A binder for this site on the DUF1805 domain-containing protein from Actinomycetes has to cover a largely helical surface of mixed chemistry. Small aliphatic and hydroxyl-bearing side chains lie close to a glutamate and an arginine, so burying the nonpolar parts has to be reconciled with finding partners for the charges. The binder was a 123-residue nanobody, and each candidate was compared with the parent sequence, meaning the best design up to that point. All structures and effects on binding were computed, not measured.

Target sequence: MLRTVALEHRGRRVVLLDSMSQVQHDDRGHILVAASNGGVESGRIAVASGCACAVFNDAGVGKDGAGIAGLETLDTAGVPAAAVGHHSARISDGADTWENGVLTHVNEAGVRAGLSVGATVADAITRLLEATA

Starting nanobody: QVQLVESGGGLAKPGGSLRLSCVATGTIDSNTIMGWYRQAPGKDRELVAEILVGDVMRYADSVKGRFTISRDDAKNAVYLQMSDLKSEDTAVYYCNIFLVQFTEEGVSIRDYWGQGTRVTVSS

Predicted starting complex, target first:
């Protein structure tokens, strides 16, 4: 199991998770960088957690966009969300996602929060934290 | 363990209305997502409508403005009011409940499905 805080800014933490199954109650209000596919299940867990932002792996997108379907789930709840390209970071490796992940998909809430396709996870999330309190 | 019982399906004419009901037995908490899916012959199951945590409602584009999802927590029930029915709405409709629990040891997920209720829209 890996749960690591990569960064903390003004009381808001960036929590690295190898899997969405490792989300905890105390993650509410914080940023999740999770090495899970961004499917509907991951999106539902993220909404229920009350996270401020979530990053997933696109898992190659999959049939009918299944690997990124959770981004729309989070968008409906107004939560910024994005997915990294499956060639840029390994599934089940939250540290790799944080260190090497490159965003391939961003939901509308994420765009409004300043996330953009092509950015690295670390750069995009650091900027998001610095722009907000 | 949660069990789901759907009702309210049947035959309707184009332009008609039906109201689907789903009653849950067992333990449900505030981290419950409730929804309706449908499956037409030869097609994959698709989302129709859901109520996310925080009462945020989401609809498939094909039903927006025609269908309304709602819930009654006192009865452990979720409803789908279907109006302006079209032949394309013909399907078996399934109730879905998704329970999420957060612990020190991680996330526990329970995903429950009803047996389905048939809706047929034909002239």
């Amino acid at each position: 199991m890996l749960r690591t805080v990569a960064l903390e800014h003004r009381g808001r933490r960036v929590v690295l998770l190898d899997s969405m199954s490792q989300v905890q109650h105390d993650d509410r209000g914080h940023i999740l960088v999770a090495a899970s596919n961004g499917g509907v299940e991951s999106g539902r867990i993220a909404v229920a957690s009350g996270c401020a932002c979530a990053v997933f792996n696109d898992a190659g997108v999959g049939k009918d966009g299944a690997g990124i379907a959770g981004l729309e789930t989070l968008d409906t709840a107004g939560v910024p969300a994005a997915a990294v390209g499956h060639h840029s970071a390994r599934i089940s490796d939250g540290a790799d996602t944080w260190e090497n992940g490159v965003l391939t998909h961003v939901n509308e809430a994420g765009v409004r929060a300043g996330l953009s396709v092509g950015a690295t996870v670390a750069d995009a999330i650091t900027r998001l934290l610095e722009a907000t309190a | 363990q949660v069990q789901l019982v759907e009702s309210g399906g049947g035959l309707a004419k184009p332009g008609g209305s039906l109201r689907l009901s789903c009653v849950a037995t067992g333990t449900i908490d505030s981290n419950t997502i409730m929804g309706w899916y449908r499956q037409a012959p030869g097609k994959d199951r698709e989302l129709v409508a859901e109520i996310l945590v925080g009462d945020v409602m989401r609809y498939a584009d094909s039903v927006k403005g025609r269908f309304t999802i709602s819930r009654d927590d006192a009865k452990n029930a979720v409803y789908l009011q279907m109006s302006d029915l079209k032949s394309e709405d013909t399907a078996v409709y399934y109730c879905n409940i998704f329970l999420v629990q957060f612990t020190e040891e991680g996330v526990s997920i329970r995903d429950y499905w009803g047996q389905g209720t048939r809706v047929t829209v034909s002239s």

Residues are numbered sequentially along each chain, not by an antibody scheme. In the starting model, the target's R44 formed a salt bridge with the binder's E50 and a hydrogen bond with framework residue Y37. CDR2 lay over the target's T73 and T76, while CDR3 reached across target residues S21–H25 and E41–S49.

## Candidate 1: R58→L

The binder's R58, in CDR2, hydrogen-bonded to the target's T73 and rested against T76. With leucine there, the nanobody was predicted to bind worse. L58 only grazed the target's E72 and T76, probably because a shorter, nonpolar side chain could supply neither the reach nor the hydrogen bond of arginine.

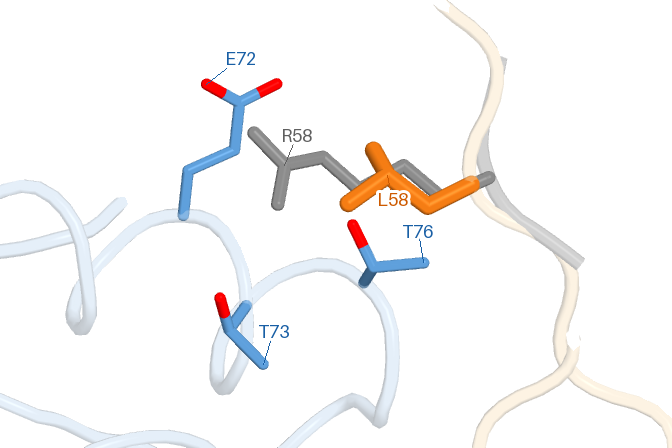
R58→L near the target's E72, T73 and T76, with the old side chain in gray, the new one in orange and target residues in blue. The close-ups each come from a single predicted structure, whose polar contacts are dashed; the discussion ignores those that don't recur across predictions.

## Candidate 2: N31→W and R58→L

The same leucine was combined with a substitution at CDR1 residue N31, which had only brushed the target's A48. This pair was predicted to bind far worse, and no reliable binding orientation emerged. Since R58→L alone had cost less, the bulky tryptophan probably added to the loss.

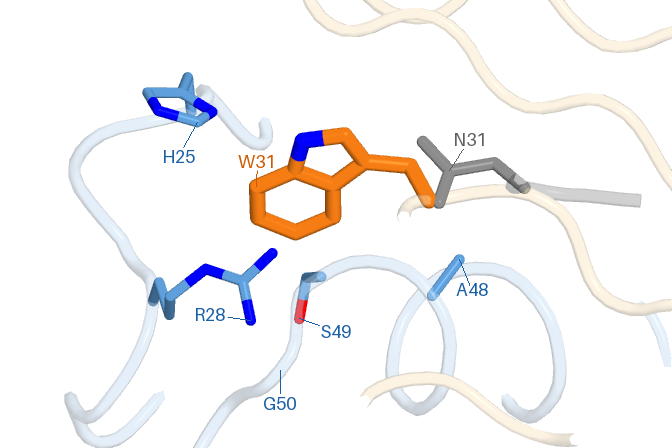
N31→W beside the target's H25, R28, A48, S49 and G50.

## Candidate 3: V100→M

V100, in CDR3, sat against the target's A48. The methionine variant was predicted to bind worse. M100 reached I45 as well as A48, but the binder's F102 lost its contacts with I45, A48 and S49. The longer side chain seems to have gained ground at its neighbor's expense.

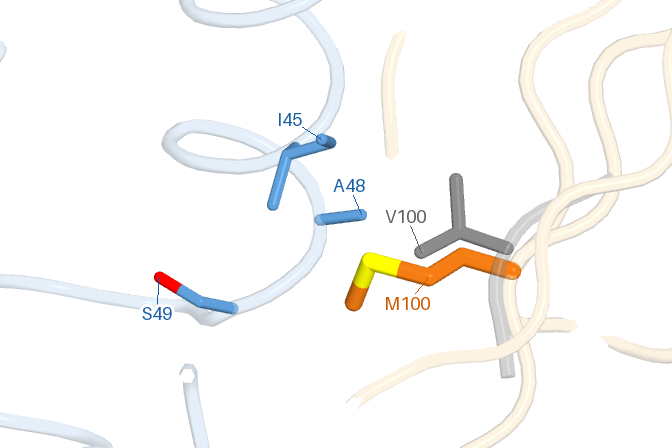
V100→M with the target's I45, A48 and S49.

## Candidate 4: L52→N

CDR2 residue L52 lay against the target's T73 and T76. Asparagine gave a design predicted to bind far worse, with no dependable model of the complex. Threonines offer methyl groups as well as hydroxyls, and a small amide may have been a poor cover for that partly nonpolar surface.

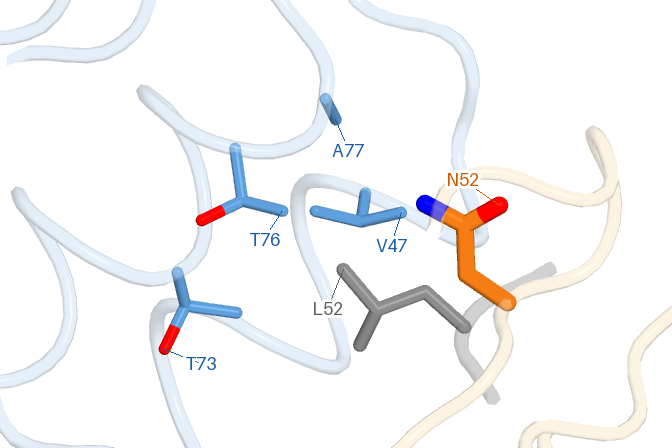
L52→N among the target's V47, T73, T76 and A77.

## Candidate 5: I33→Q

I33, in CDR1, leaned on the target's R44. With glutamine, the nanobody was predicted to bind about as well as the parent sequence. Q33 kept the contact and added a hydrogen bond to the R44 backbone, whose benefit may have been offset by the cost of desolvating an amide. I33 was retained.

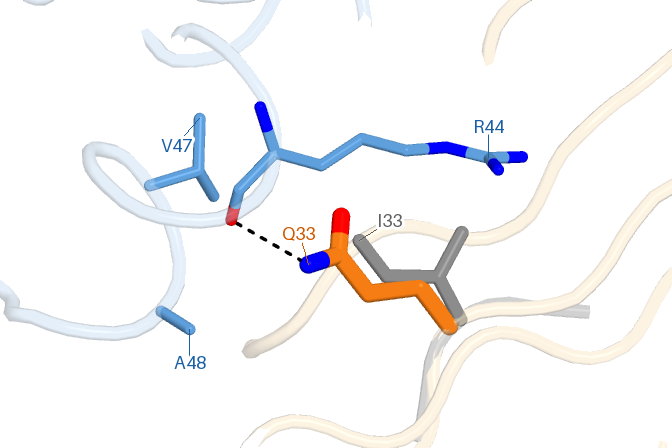
I33→Q next to the target's R44, V47 and A48.

## Candidate 6: I109→P

In CDR3, I109 touched the target's E41 and I45. The proline variant was predicted to bind far worse. P109 kept only I45, and three other binder residues lost contacts: V53 with A48, F102 with I45 and V107 with V23. Proline restricts the backbone and removes an amide hydrogen, so it may have distorted the loop.

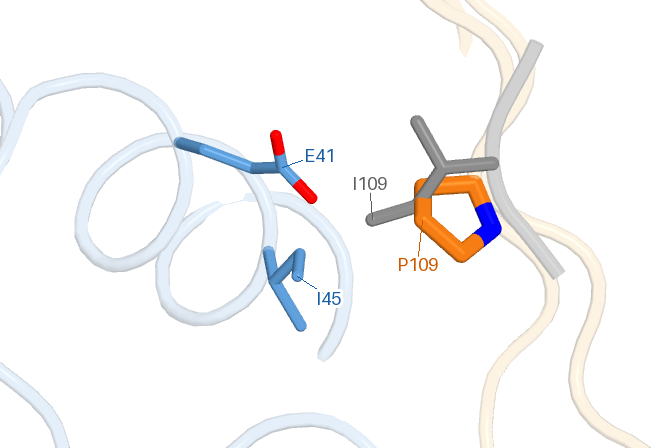
I109→P facing the target's E41 and I45.

## Candidate 7: F102→W and V107→T

Both positions are in CDR3. F102 nestled among the target's V23, Q24, H25, I45, A48 and S49, while V107 made a backbone-to-backbone hydrogen bond with S21 and touched S21, V23 and I45. The double substitution was predicted to bind far worse and could not be placed reliably. Either a larger ring in a snug site or a hydroxyl against nonpolar residues could have been responsible.

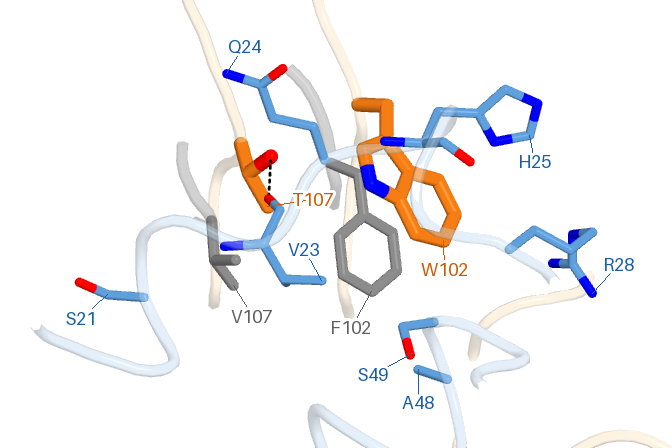
F102→W and V107→T with the target's S21, V23, Q24, H25, R28, A48 and S49.

## Candidate 8: L52→I and F102→M

These substitutions changed the leucine over the target's T73 and T76 and the phenylalanine between its V23–H25 and I45–S49 stretches. Although both replacements were hydrophobic, the candidate was predicted to bind far worse, and its placement was uncertain. Shape may therefore matter at one or both positions: isoleucine branches closer to the backbone, and methionine lacks a flat ring.

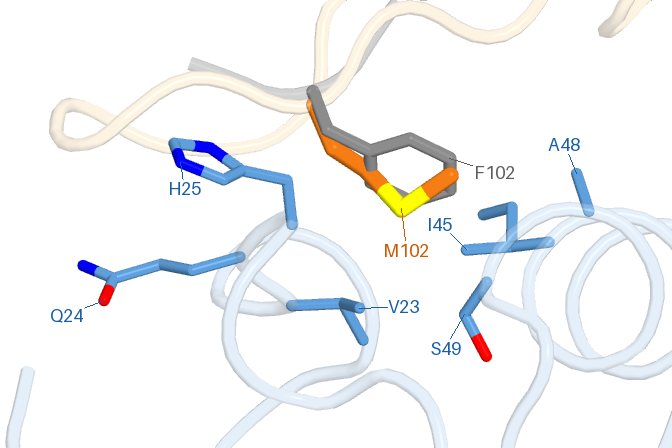
F102→M surrounded by the target's V23, Q24, H25, I45, A48 and S49.

## Candidate 9: L52→Q and F98→M

L52, over the target's two threonines, was replaced together with CDR3 residue F98, which lay against the target's R44. The result was predicted to bind far worse, again without a trustworthy complex. An amide at position 52 echoed candidate 4, but the methionine's share could not be separated out.

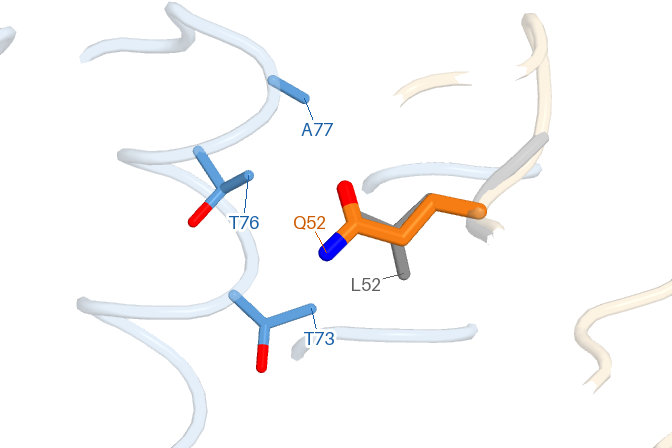
L52→Q near the target's T73, T76 and A77, with the variant superimposed on the earlier design's pose.

## Candidate 10: F98→H and I109→V

F98 had rested on the target's R44, and I109 on E41 and I45. Together, histidine and valine were predicted to bind better, and this candidate became the parent sequence.

H98 hydrogen-bonded to the target's E41, while V109 only skimmed that residue. CDR2 contacts shifted too: L52 traded the target's T76 for V47, V56 gained A77, and R58 came close to the like-charged R44. A polar partner for the glutamate is a plausible source of the gain, though the two substitutions were not tested separately here.

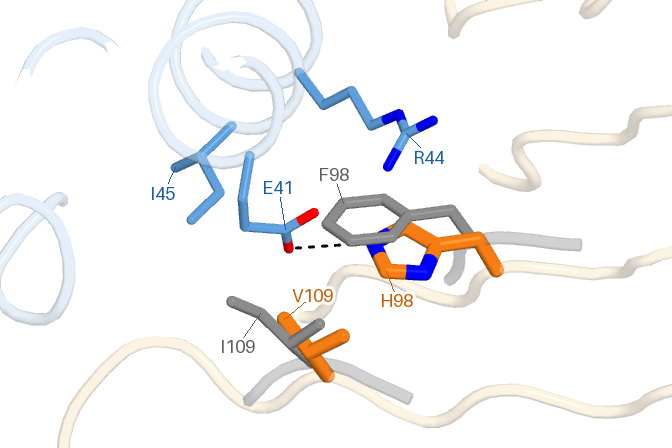
F98→H and I109→V with the target's E41, R44 and I45.

## Candidate 11: M57→T and V107→A

M57, in CDR2, made only a glancing contact with the target's T76, whereas V107 bonded to the S21 backbone and lay against S21, V23 and I45. This combination was predicted to bind far worse. T57 remained marginal. A107 kept its S21 interactions and added a backbone hydrogen bond to V23, but no longer packed against V23 or I45. That lost packing was the likelier cause, despite new contacts from the binder's E104 to Q24 and V109 to I45.

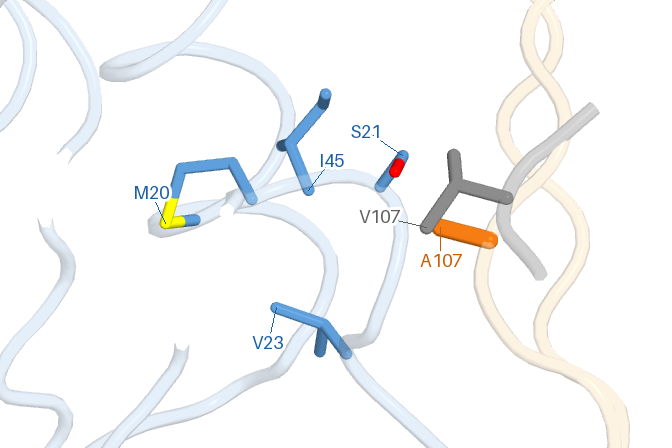
V107→A beside the target's M20, S21, V23 and I45.

## Candidate 12: V107→A

Here V107, with its contacts to the target's S21, V23 and I45, was the only residue changed. The single substitution was also predicted to bind far worse. A107 again made backbone hydrogen bonds to S21 and V23, and V109 settled against E41 and I45. Neither apparently made up for the two methyl groups removed from the V23/I45 patch, and M57→T was not needed to produce a large loss.

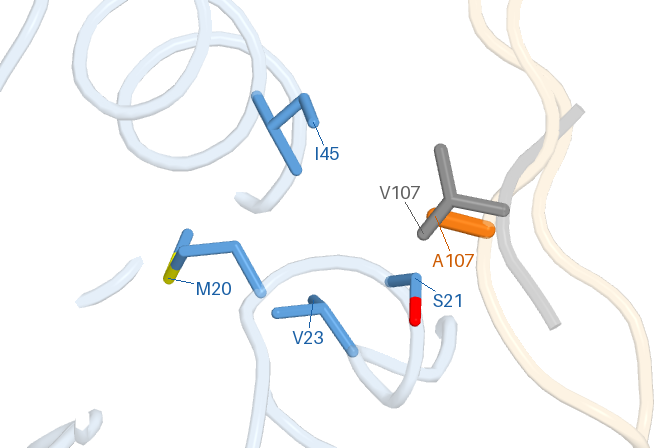
V107→A alone, with the target's M20, S21, V23 and I45.

## Candidate 13: V100→F

V100, the CDR3 contact with the target's A48, was enlarged to an aromatic residue. The nanobody was predicted to bind worse. F100 touched R44, I45 and A48, and the binder's E104 gained a backbone hydrogen bond to Q24, so the contacts did not explain the decline. Together with candidate 3, it suggested that this position accommodates bulk poorly.

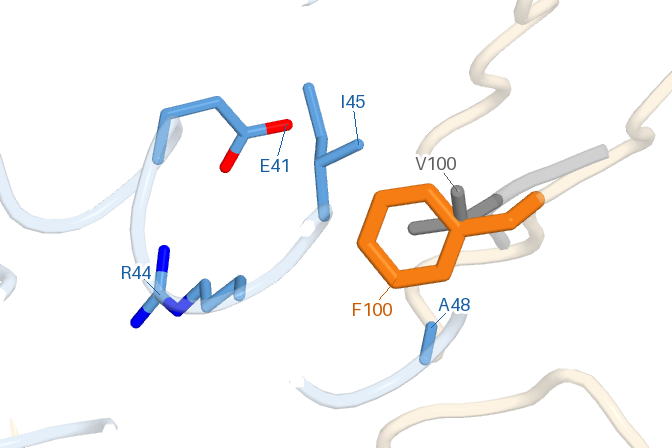
V100→F against the target's E41, R44, I45 and A48.

## Candidate 14: V56→A

In the parent sequence, CDR2 residue V56 touched the target's T76 and A77. The alanine variant was predicted to bind better and was carried forward as the new parent sequence. A56 kept both contacts, and the binder's L52 gained one with T73. A smaller side chain may have let CDR2 sit more snugly against the helix.

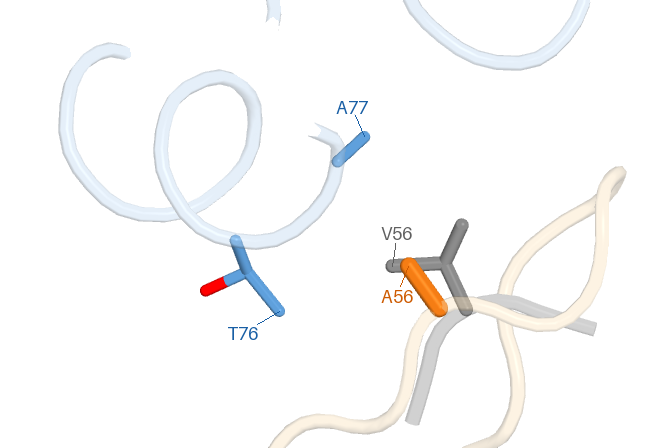
V56→A opposite the target's T76 and A77.

## Candidate 15: T32→D and E105→S

Neither T32, in CDR1, nor E105, in CDR3, was in steady contact with the target. Changing both gave a candidate predicted to bind far worse. The new residues also made no lasting contact, leaving the result unexplained by the interface. An effect on loop conformation was possible.

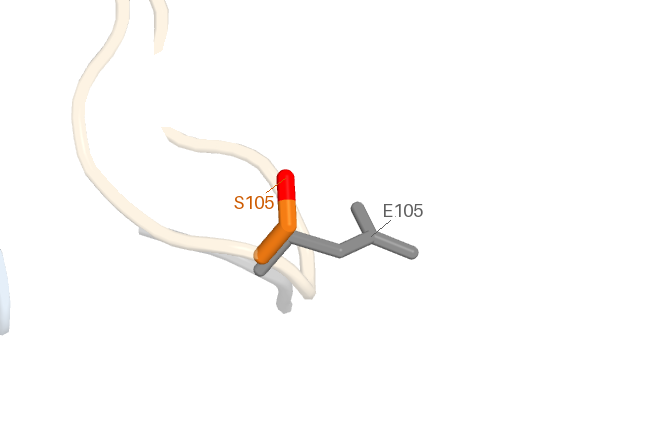
E105→S, with no target residue close enough to be drawn.

## Candidate 16: T32→D and H98→F

The substitution at T32, which had no steady target partner, was paired with a reversal at H98, which hydrogen-bonded to the target's E41. This candidate was predicted to bind worse.

F98 lay against E41 and R44 without the hydrogen bond, and D32 formed no stable contact. CDR2 gained some contacts, including a salt bridge from R58 to the target's E72, but A56 lost A77 and R58 lost T73. The outcome fit a useful role for H98, although T32→D could also have contributed.

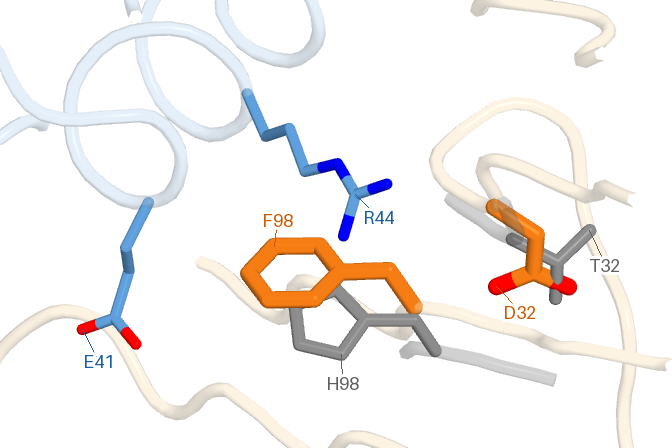
H98→F and T32→D, with the target's E41 and R44.

## Candidate 17: E104→S and V107→A

E104, in CDR3, had no persistent target contact, while V107 still touched the target's S21, V23 and I45. The pair was predicted to bind far worse. S104 made a backbone hydrogen bond to Q24 and V109 reached I45, but A107 once more gave up the packing against V23 and I45. Given candidate 12, the alanine was probably enough to account for the loss.

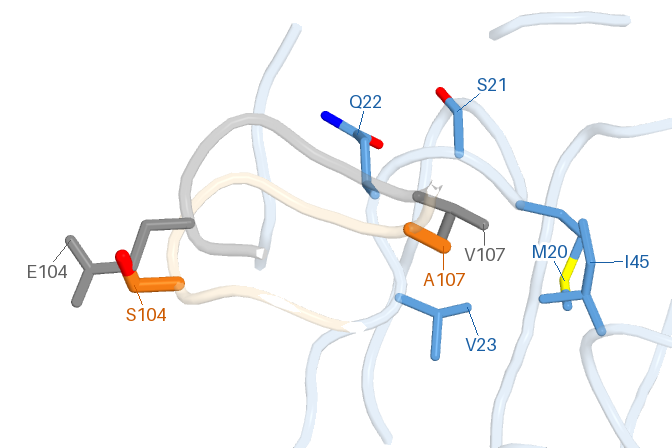
V107→A and E104→S near the target's M20, S21, Q22, V23 and I45.

## The resulting design

Candidate 14 was the best overall, carrying V56→A, F98→H and I109→V. It was predicted to bind far better than the starting nanobody, and its interface was modelled with confidence.

Final nanobody: QVQLVESGGGLAKPGGSLRLSCVATGTIDSNTIMGWYRQAPGKDRELVAEILVGDAMRYADSVKGRFTISRDDAKNAVYLQMSDLKSEDTAVYYCNIHLVQFTEEGVSVRDYWGQGTRVTVSS

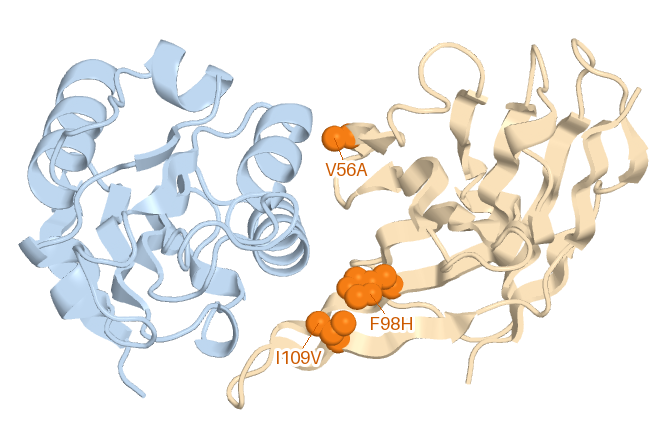
The whole final complex, with the target in pale blue, the binder in pale orange and side chains that differ from the start as orange spheres.

## What the target wants from a binder

In CDR3, the predictions favored valine at 107 to cover the target's V23 and I45, with its backbone bonded to S21. Extra backbone hydrogen bonds did not compensate for shrinking it to alanine. They also favored a compact valine at 100 against A48 and keeping F102 in its broad contact patch, although F102 was only ever changed alongside another residue.

At the charged part of the site, the favored design gave the target's E41 a hydrogen-bonding partner in H98, accompanied by V109. The target's R44 was held by the binder's E50 and Y37, which were never varied, and by position 33, where isoleucine and glutamine fared alike. Against the target's T73–A77 stretch, the predictions favored leucine at 52, a small alanine at 56 and arginine over leucine at 58.

They argued against asparagine at 52, bulk at 100 and proline at 109. Loop residues without steady target contacts could not be assumed free to change, and additional contacts did not by themselves mean better predicted binding.